# Binder substitutions against a two-sided site on a histidine kinase

A binder for this site must satisfy two kinds of surface at once. The target's helices offer a greasy strip of aliphatic and aromatic side chains, which rewards shape-matched nonpolar groups. Around it lie charged and polar residues and a tyrosine- and arginine-rich loop, which lose water on binding and need partners in return. The target is a histidine kinase from Arcobacteraceae, possibly a single domain of it; such kinases are sensor enzymes that pass on signals by phosphorylation. The binder is a 70-residue, three-helix miniprotein.

Target sequence: MNRVKLSAKRVSEIYKDLTYVFLENHLHEKIINELSLNTIINEQLKYFEALASKKRITIRTNLEEFEYKINEDDFIRVFNNLVSNAIKYNKMGGEIDISLRNKILTIKDTGIGIQEEKVKNIFDRYYRATSEQGGFGIGLNIVSKICKDYNIKIVVDSELNESTTFKLIF

Starting binder sequence: SNFPSKEEARAWFREQLEPLRELLANGGSIGEIIDLLASIRRKLKANGFTEAELREAFEEAAQIVIEYYQ

Folding the sequences together gives this model.
Amino acid sequence: MNRVKLSAKRVSEIYKDLTYVFLENHLHEKIINELSLNTIINEQLKYFEALASKKRITIRTNLEEFEYKINEDDFIRVFNNLVSNAIKYNKMGGEIDISLRNKILTIKDTGIGIQEEKVKNIFDRYYRATSEQGGFGIGLNIVSKICKDYNIKIVVDSELNESTTFKLIF
Amino acid sequence: SNFPSKEEARAWFREQLEPLRELLANGGSIGEIIDLLASIRRKLKANGFTEAELREAFEEAAQIVIEYYQ
């Protein structure tokens, strides 16, 4: 009795992550260029306008010019994962503050937050599969692996029912 | 760690399908499954598998995982 039945949506998410790991995440074959991260961030935020508007979320940005050697798709996957979570776990009428300054990308939301004792587990894929409270899922594990590949330190600071802040330190 | 031939690397890959099934059956996390698949990919690539050959291997392994959850 070891089979675990999941919804079609969750099966599709698993397939996407398997695809990323097996077919796309092979660093030595990726095109790595000096990329303007502020430019890419501004471009990606356009795709979140409708989703944020549905929850009346205000997104504010303060982005210095900053270039980094990284694969474009890898950076987009990291950024979009963090913003998607900041919208998904936010409240109606909430806020998201995105700053890029001094080689640090900060994404802060006014969402539900993460209990202090659970913060250490948010990057573990197993956490979501076994937690009734729901976690940040498989996407944060992938974010953590990409950050490690590019020597980017990821830090989370969160307070339950108030905020979550992710910092990427380049 | 190289195999003596690509044929032996393929045989090794087929052997990894049973550990994958056991991991699923024993309640292994999705993260553990992904780590296993990533290690398999690295070994096949190191032994000269082309992207097309890696895709074929992925489809076999992914089918096992997807069928388990459906």

All structures here were modelled, and whether a substitution helped, hurt or did nothing was likewise computed, not measured; real binding remains unknown. Each variant was compared with the reference, meaning the best design up to that point. The first reference was the starting design, for which no dependable placement on the target was predicted, so its contacts could not be stated.

## 1. Ile34Val

This substitution shortened a nonpolar side chain in binder helix 2. What Ile34 touched was unknown, as the reference had no reliable placement. As far as binding the target goes, Ile34Val was predicted to be neutral, and the reference was kept. Val34 had no dependable contacts either. Both residues are nonpolar and branched, which may be why little changed.

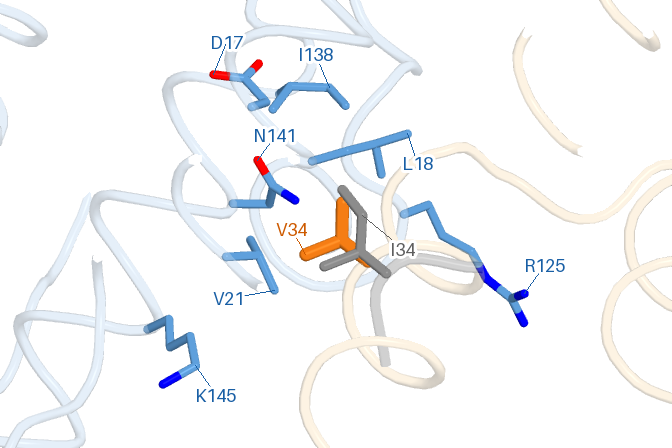
Close-up of Ile34Val, with the old side chain gray, the new one orange and target residues, including Val21, Ile138 and Lys145, blue. Each close-up shows one of several predicted models, with close polar atoms joined by dashes; only those that persist from model to model count as bonds in the text.

## 2. Leu37Tyr

Position 37, also in helix 2, exchanged an aliphatic side chain for a larger aromatic one with a hydroxyl. The contacts of Leu37 were again unresolved. Leu37Tyr was predicted to leave the binder's hold on the target looser than the reference's, so Leu37 stayed. No trustworthy contacts emerged for Tyr37, and the model offered no structural explanation.

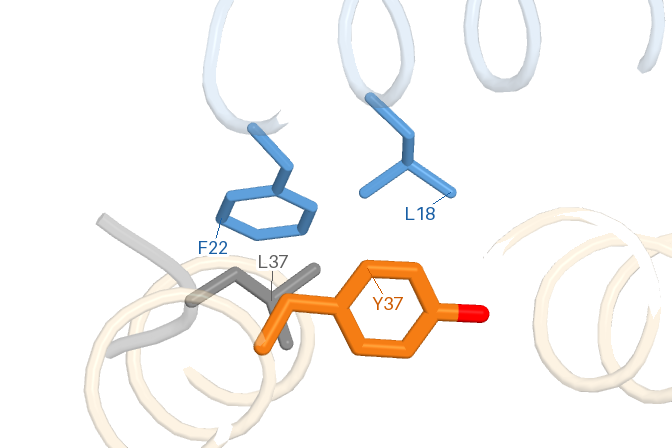
Close-up of Leu37Tyr with target residues Leu18 and Phe22.

## 3. Ala25Ser, Gly27Ser, Phe58Lys and Tyr68Gln

Four substitutions came together: Ala25Ser at the end of helix 1, Gly27Ser in the following loop, and Phe58Lys and Tyr68Gln in helix 3. None of the old residues had established contacts. After these changes, the binder was predicted to bind more loosely, and none was carried forward. The new residues had no reliable placement. Replacing aromatic Phe58 with a charged lysine may have cost nonpolar surface, but the four effects cannot be separated.

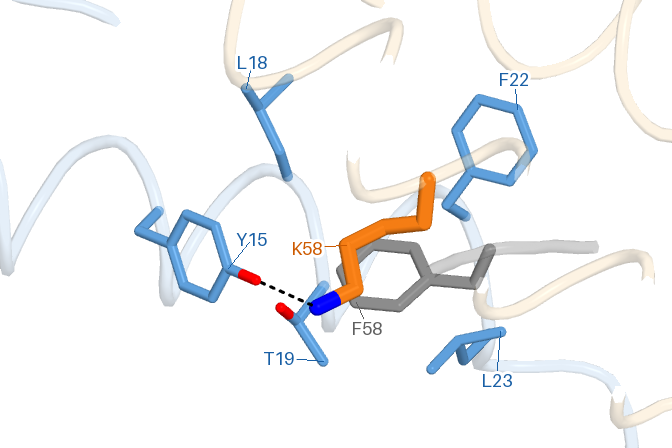
Close-up of Phe58Lys with target residues Tyr15, Leu18, Thr19, Phe22 and Leu23.

## 4. Leu24Tyr, Leu37Gln, Leu54Phe and Glu67Asp

This variant altered one leucine in each helix, at positions 24, 37 and 54, and shortened the acidic side chain at 67 in helix 3. The old contacts were undefined. On this prediction, the combination would make binding weaker, and the reference was unchanged. The new contacts were undefined too. Leu37Gln put a polar group where a nonpolar one had been, a possible cost, though no single substitution could be blamed.

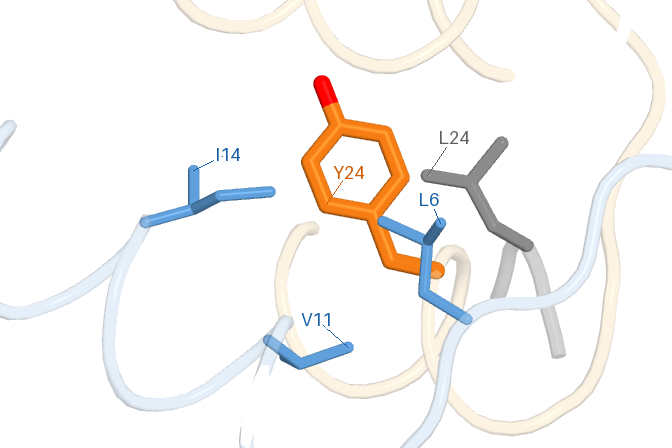
Close-up of Leu24Tyr, the old binder laid onto the new pose, with target residues Leu6, Val11 and Ile14.

## 5. Gly31Ser and Ile66Thr

Gly31Ser added a small polar side chain in helix 2, while Ile66Thr made a helix 3 position more polar. Neither old residue had a known partner. Given this pair, the model would expect diminished binding, so both original residues stayed. No dependable contacts appeared. Loss of nonpolar character at 66 is one plausible cause, but the pair was not split.

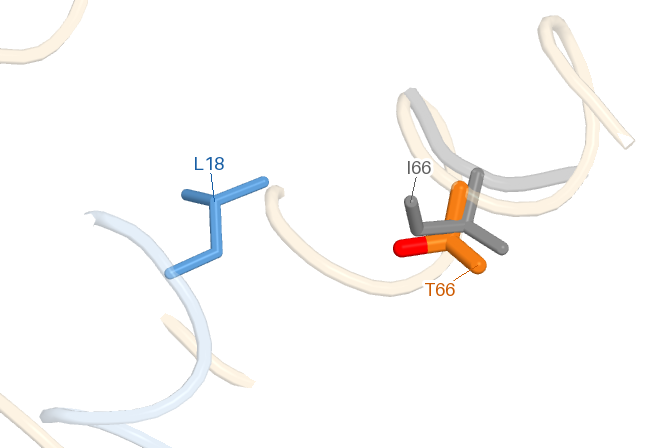
Close-up of Ile66Thr, the old binder laid onto the new pose, with target residue Leu18.

## 6. Arg41Tyr, Glu51Lys, Arg55Met and Tyr69His

Here Arg41Tyr in helix 2 joined Glu51Lys, Arg55Met and Tyr69His in helix 3, changing charge at three or more places. The old residues' contacts were unresolved. As far as binding the target goes, the set was predicted to be detrimental, and it was not kept. With no reliable placement before or after, the contacts could not explain the result.

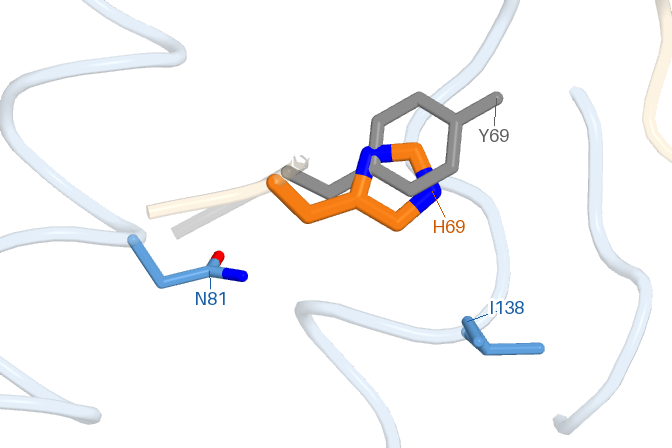
Close-up of Tyr69His, the old binder laid onto the new pose, with target residues Asn81 and Ile138.

## 7. Ser29Thr and Ala38Met

Ser29Thr added a methyl group in the loop before helix 2, and Ala38Met put a long, flexible nonpolar side chain within that helix. Neither old residue had defined contacts. The pair was predicted to leave the binder's hold tighter than the reference's, and both were carried forward. A dependable interface now appeared: the Thr29 side chain hydrogen-bonded to the backbone of target Arg125 and lay against Tyr126, Tyr127 and Arg128, while Met38 met Val21. The added nonpolar surface may have helped, but the two shares are unknown.

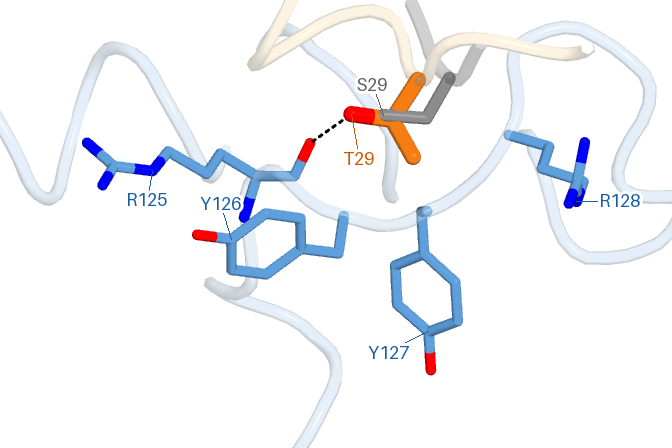
Close-up of Ser29Thr with target residues Arg125, Tyr126, Tyr127 and Arg128.

## 8. Ile30Ala, Tyr68His and Tyr69Ile

In the new reference, Ile30 at the start of helix 2 touched target Ile14, Ala129 and Ile138 and paired by backbone with Tyr127. In helix 3, Tyr68 engaged Asn2 and Arg3, and Tyr69 met Leu6, Ile14 and Ala129, with a backbone pairing to Leu6. After all three substitutions, the binder was predicted to bind tighter, and they were carried forward.

The binder shifted on the target. Ala30 now paired by backbone with Asp124 and touched Tyr126, Ile138 and Asn141; His68 made only faint contact with Tyr126 and Arg128; Ile69 met Ile14 and Phe136. Binder Ile33 gained Tyr126, and Ile34 gained Asn141 and Lys145, while Gly27 and Thr29 lost loop contacts. Less bulk at 30 may have allowed this new fit, but the trio was not dissected.

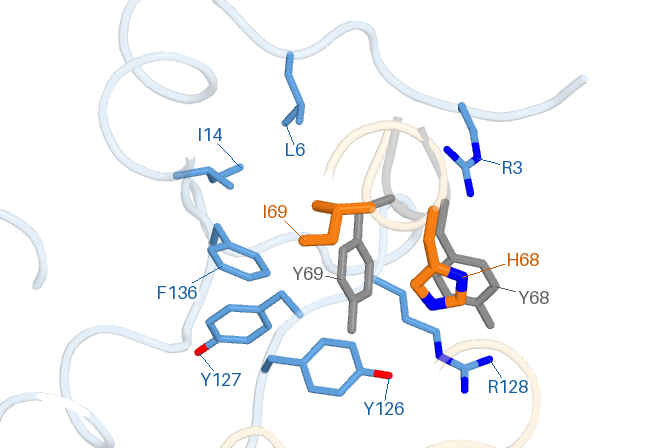
Close-up of Tyr69Ile and Tyr68His, the old binder laid onto the new pose, with target residues including Arg3, Ile14, Tyr126 and Phe136.

## 9. Leu37Tyr

This substitution was now tried on a resolved interface, where Leu37 rested against target Val21 and Phe22. On this prediction, Leu37Tyr would make binding far weaker, and Leu37 was retained. The reliable placement vanished. The likely reason is that tyrosine's extra size and hydroxyl suited this nonpolar spot poorly.

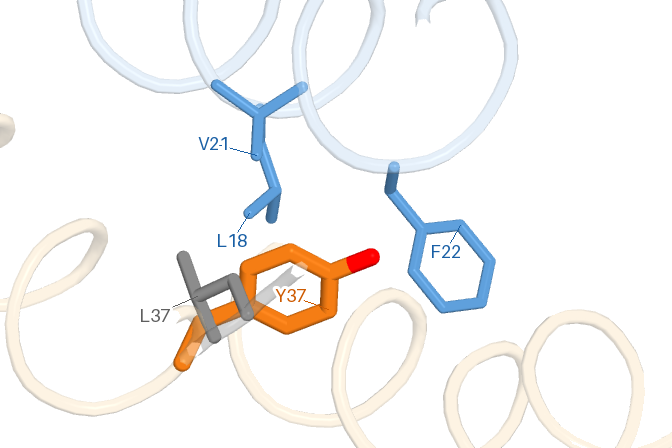
Close-up of Leu37Tyr with target residues Leu18, Val21 and Phe22.

## 10. Gly27Asp

Gly27, in the loop between helices 1 and 2, had no lasting contact with the target. Given Gly27Asp, the model would expect essentially unaltered binding, and glycine was kept. Asp27 gained a hydrogen bond to target Thr130, but Ala30 lost its backbone pairing and contact with Asp124, and Ile33 lost Tyr126. The gain and losses may have offset each other.

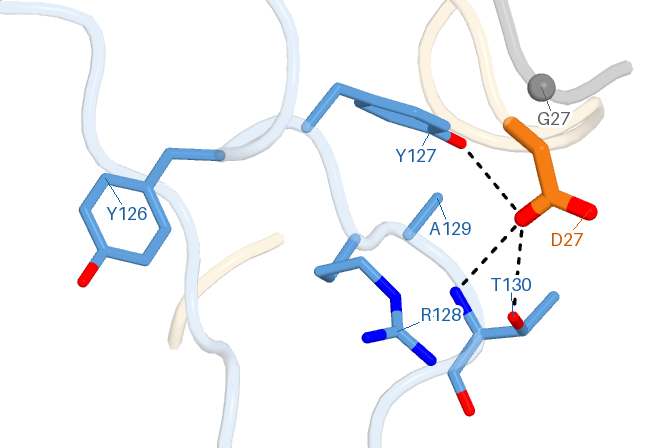
Close-up of Gly27Asp with target residues Tyr126, Tyr127, Arg128, Ala129 and Thr130.

## 11. Leu37Met, Arg41Tyr, Phe58Tyr and Glu59Gln

Leu37 touched target Val21 and Phe22. Arg41 hydrogen-bonded to His26 and the backbone of Phe22, Phe58 sat among Tyr15, Leu18, Thr19, Phe22 and Leu23, and Glu59 hydrogen-bonded to Tyr15. As far as binding the target goes, replacing all four was predicted to be strongly detrimental, and none was kept. No dependable contacts remained. Disturbing so many contact residues together may have been too much, but the variant does not show which mattered most.

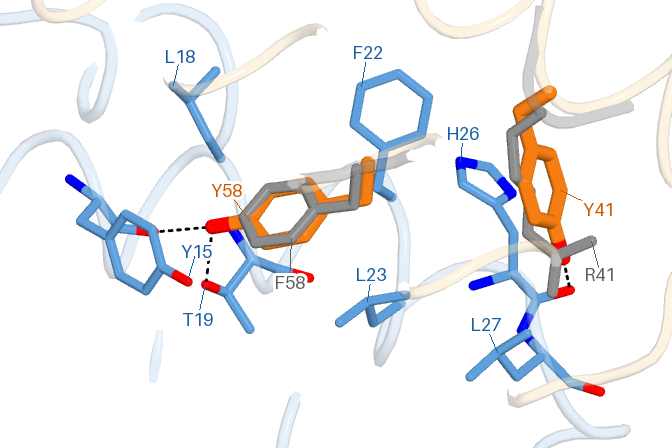
Close-up of Phe58Tyr and Arg41Tyr with target residues including Tyr15, Phe22, Leu23 and His26.

## 12. Ile34Val

Ile34 now touched target Val21, Ile138, Asn141 and Lys145. Ile34Val was predicted to leave the binder's hold tighter than the reference's, and Val34 was carried forward. It kept all four contacts, and binder Met38 gained one with Lys145. The smaller side chain may simply have fitted with less crowding.

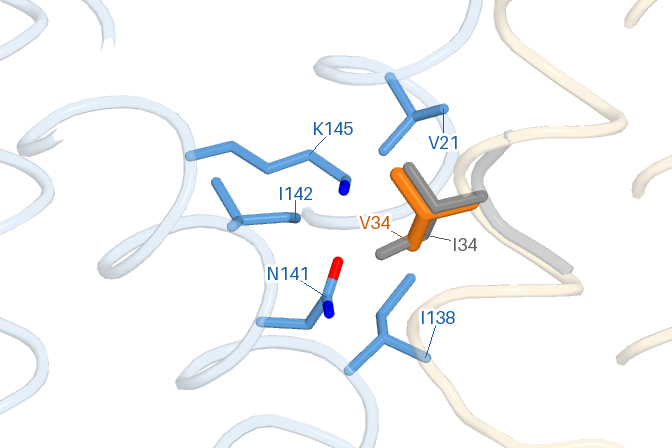
Close-up of Ile34Val with target residues Val21, Ile138, Asn141, Ile142 and Lys145.

## 13. Lys45Val, Phe58Tyr and Ile69Phe

Lys45, in helix 2, only grazed target Glu29; Phe58 filled its pocket of five residues, and Ile69 met Leu6 and Ile14. After the three substitutions, the binder was predicted to bind more loosely, and the reference stood. Val45 had no lasting contact. Tyr58 kept its neighbors and added hydrogen bonds to Thr19 and to the backbone of Tyr15 and Thr19, while Phe69 exchanged Leu6 for Ala129 and Phe136, with a backbone hydrogen bond to Arg10. These apparent gains do not explain the decline.

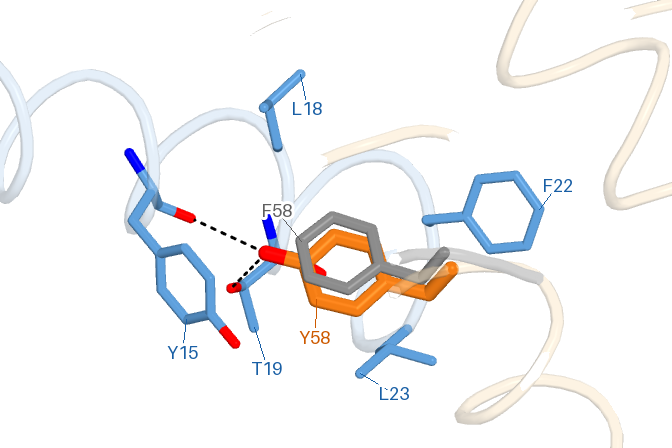
Close-up of Phe58Tyr with target residues Tyr15, Leu18, Thr19, Phe22 and Leu23.

## 14. Glu7Asp, Phe58Met and Ile69Phe

Glu7, in helix 1, had no lasting target contact; Phe58 and Ile69 held the contacts just described for the reference. On this prediction, the trio would make binding much weaker, and it was dropped. No reliable placement survived. Losing the aromatic ring at 58 may have contributed, but the changes were not separated.

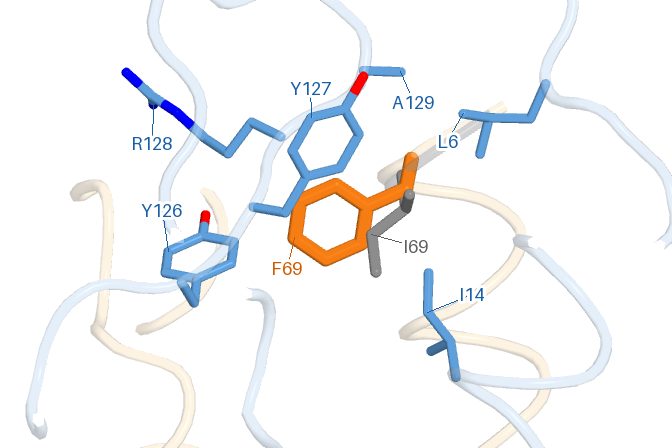
Close-up of Ile69Phe, the variant laid onto the earlier design's pose, with target residues including Leu6, Ile14, Tyr126 and Ala129.

## 15. Arg41Val, Glu59Asn and Gln70Val

In this reference model, Arg41 lay against target Phe22 and His26, Glu59 hydrogen-bonded to Tyr15, and Gln70, in the C-terminal tail, touched Val11. Given these three substitutions, the model would expect greatly diminished binding, and all were rejected. Val41 kept both neighbors, but Asn59 lost the hydrogen bond, Val70 made only slight contact with Val11 and Ala129, and Met38 lost Lys145. The missing polar contact at 59 is a plausible, unisolated contributor.

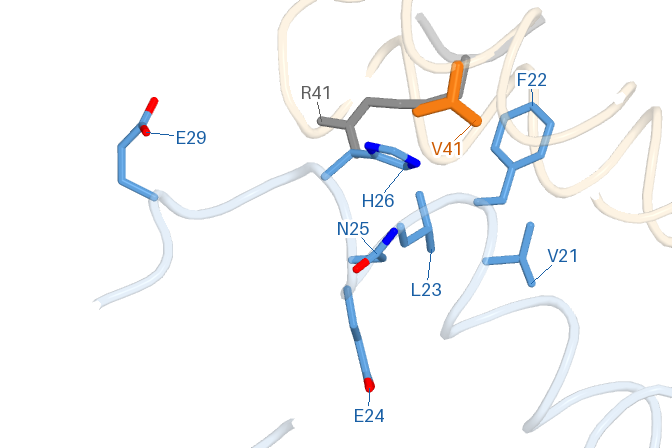
Close-up of Arg41Val with target residues including Phe22, Asn25, His26 and Glu29.

## 16. Pro19Val, Thr29Val, Lys45Val and Ala61Ile

Pro19 in helix 1 and Ala61 in helix 3 had no lasting target contact, Thr29 touched Asp124, and Lys45 grazed Glu29. As far as binding the target goes, the four substitutions were predicted to be beneficial together, and all were carried forward. Val29 kept Asp124, and Ile61 gained Phe22; Val19 and Val45 made no lasting contact, and Val34 lost Asn141. Extra nonpolar surface at 61 may have helped, though no substitution was tested alone.

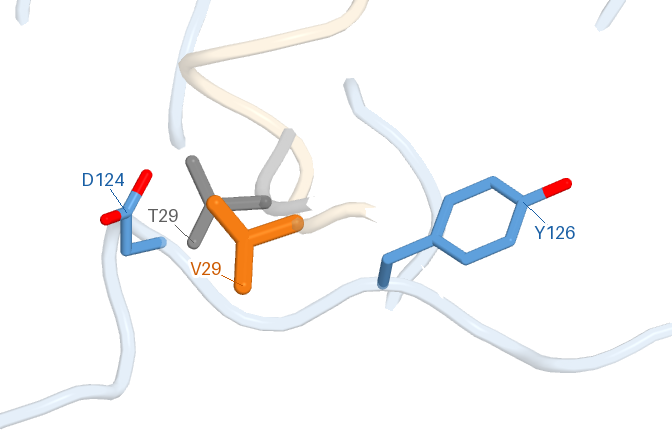
Close-up of Thr29Val with target residues Asp124 and Tyr126.

## The final design

The last variant was the best overall, predicted to bind far better than the starting design, with a well-defined modelled interface.

Final binder sequence: SNFPSKEEARAWFREQLEVLRELLANGGVAGEIVDLLMSIRRKLVANGFTEAELREAFEEIAQIVIEHIQ

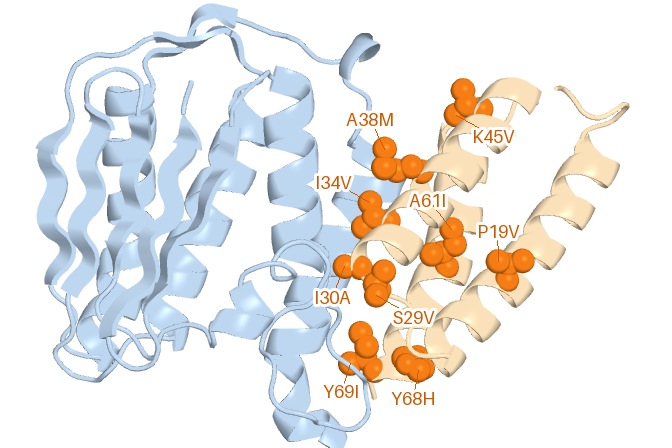
The whole final complex, with the target pale blue, the binder pale orange and the side chains that differ from the start shown as orange spheres.

## What this target wants from a binder

The predictions favored a nonpolar core from helices 2 and 3. Leucine at binder position 37, against target Val21, has the clearest support: tyrosine there was predicted to be worse both times it was tried alone. Valine at 34 suited Val21, Ile138 and Lys145, and was neutral or better than isoleucine. Phenylalanine at 58 filled the pocket of Tyr15, Leu18, Thr19, Phe22 and Leu23; lysine, tyrosine and methionine all appeared in losing variants, but always with other changes. Isoleucine at 61, 66 and 69 extended this nonpolar face, with the same caution about separate credit.

Around the core, the predictions favored matched polar partners: Arg41 for His26 and the Phe22 backbone, Glu59 for Tyr15, and Asp35, never varied, in a salt bridge with Lys145. Near Asp124, small residues at 30 and 31 accompanied backbone hydrogen bonds, and valine at 29 was tolerated.

What to avoid, on these predictions, is tyrosine at 37 and, more tentatively, changing several core and polar contact residues together. A new hydrogen bond alone is no assurance of improvement: those gained at 27 and 58 came with no net benefit.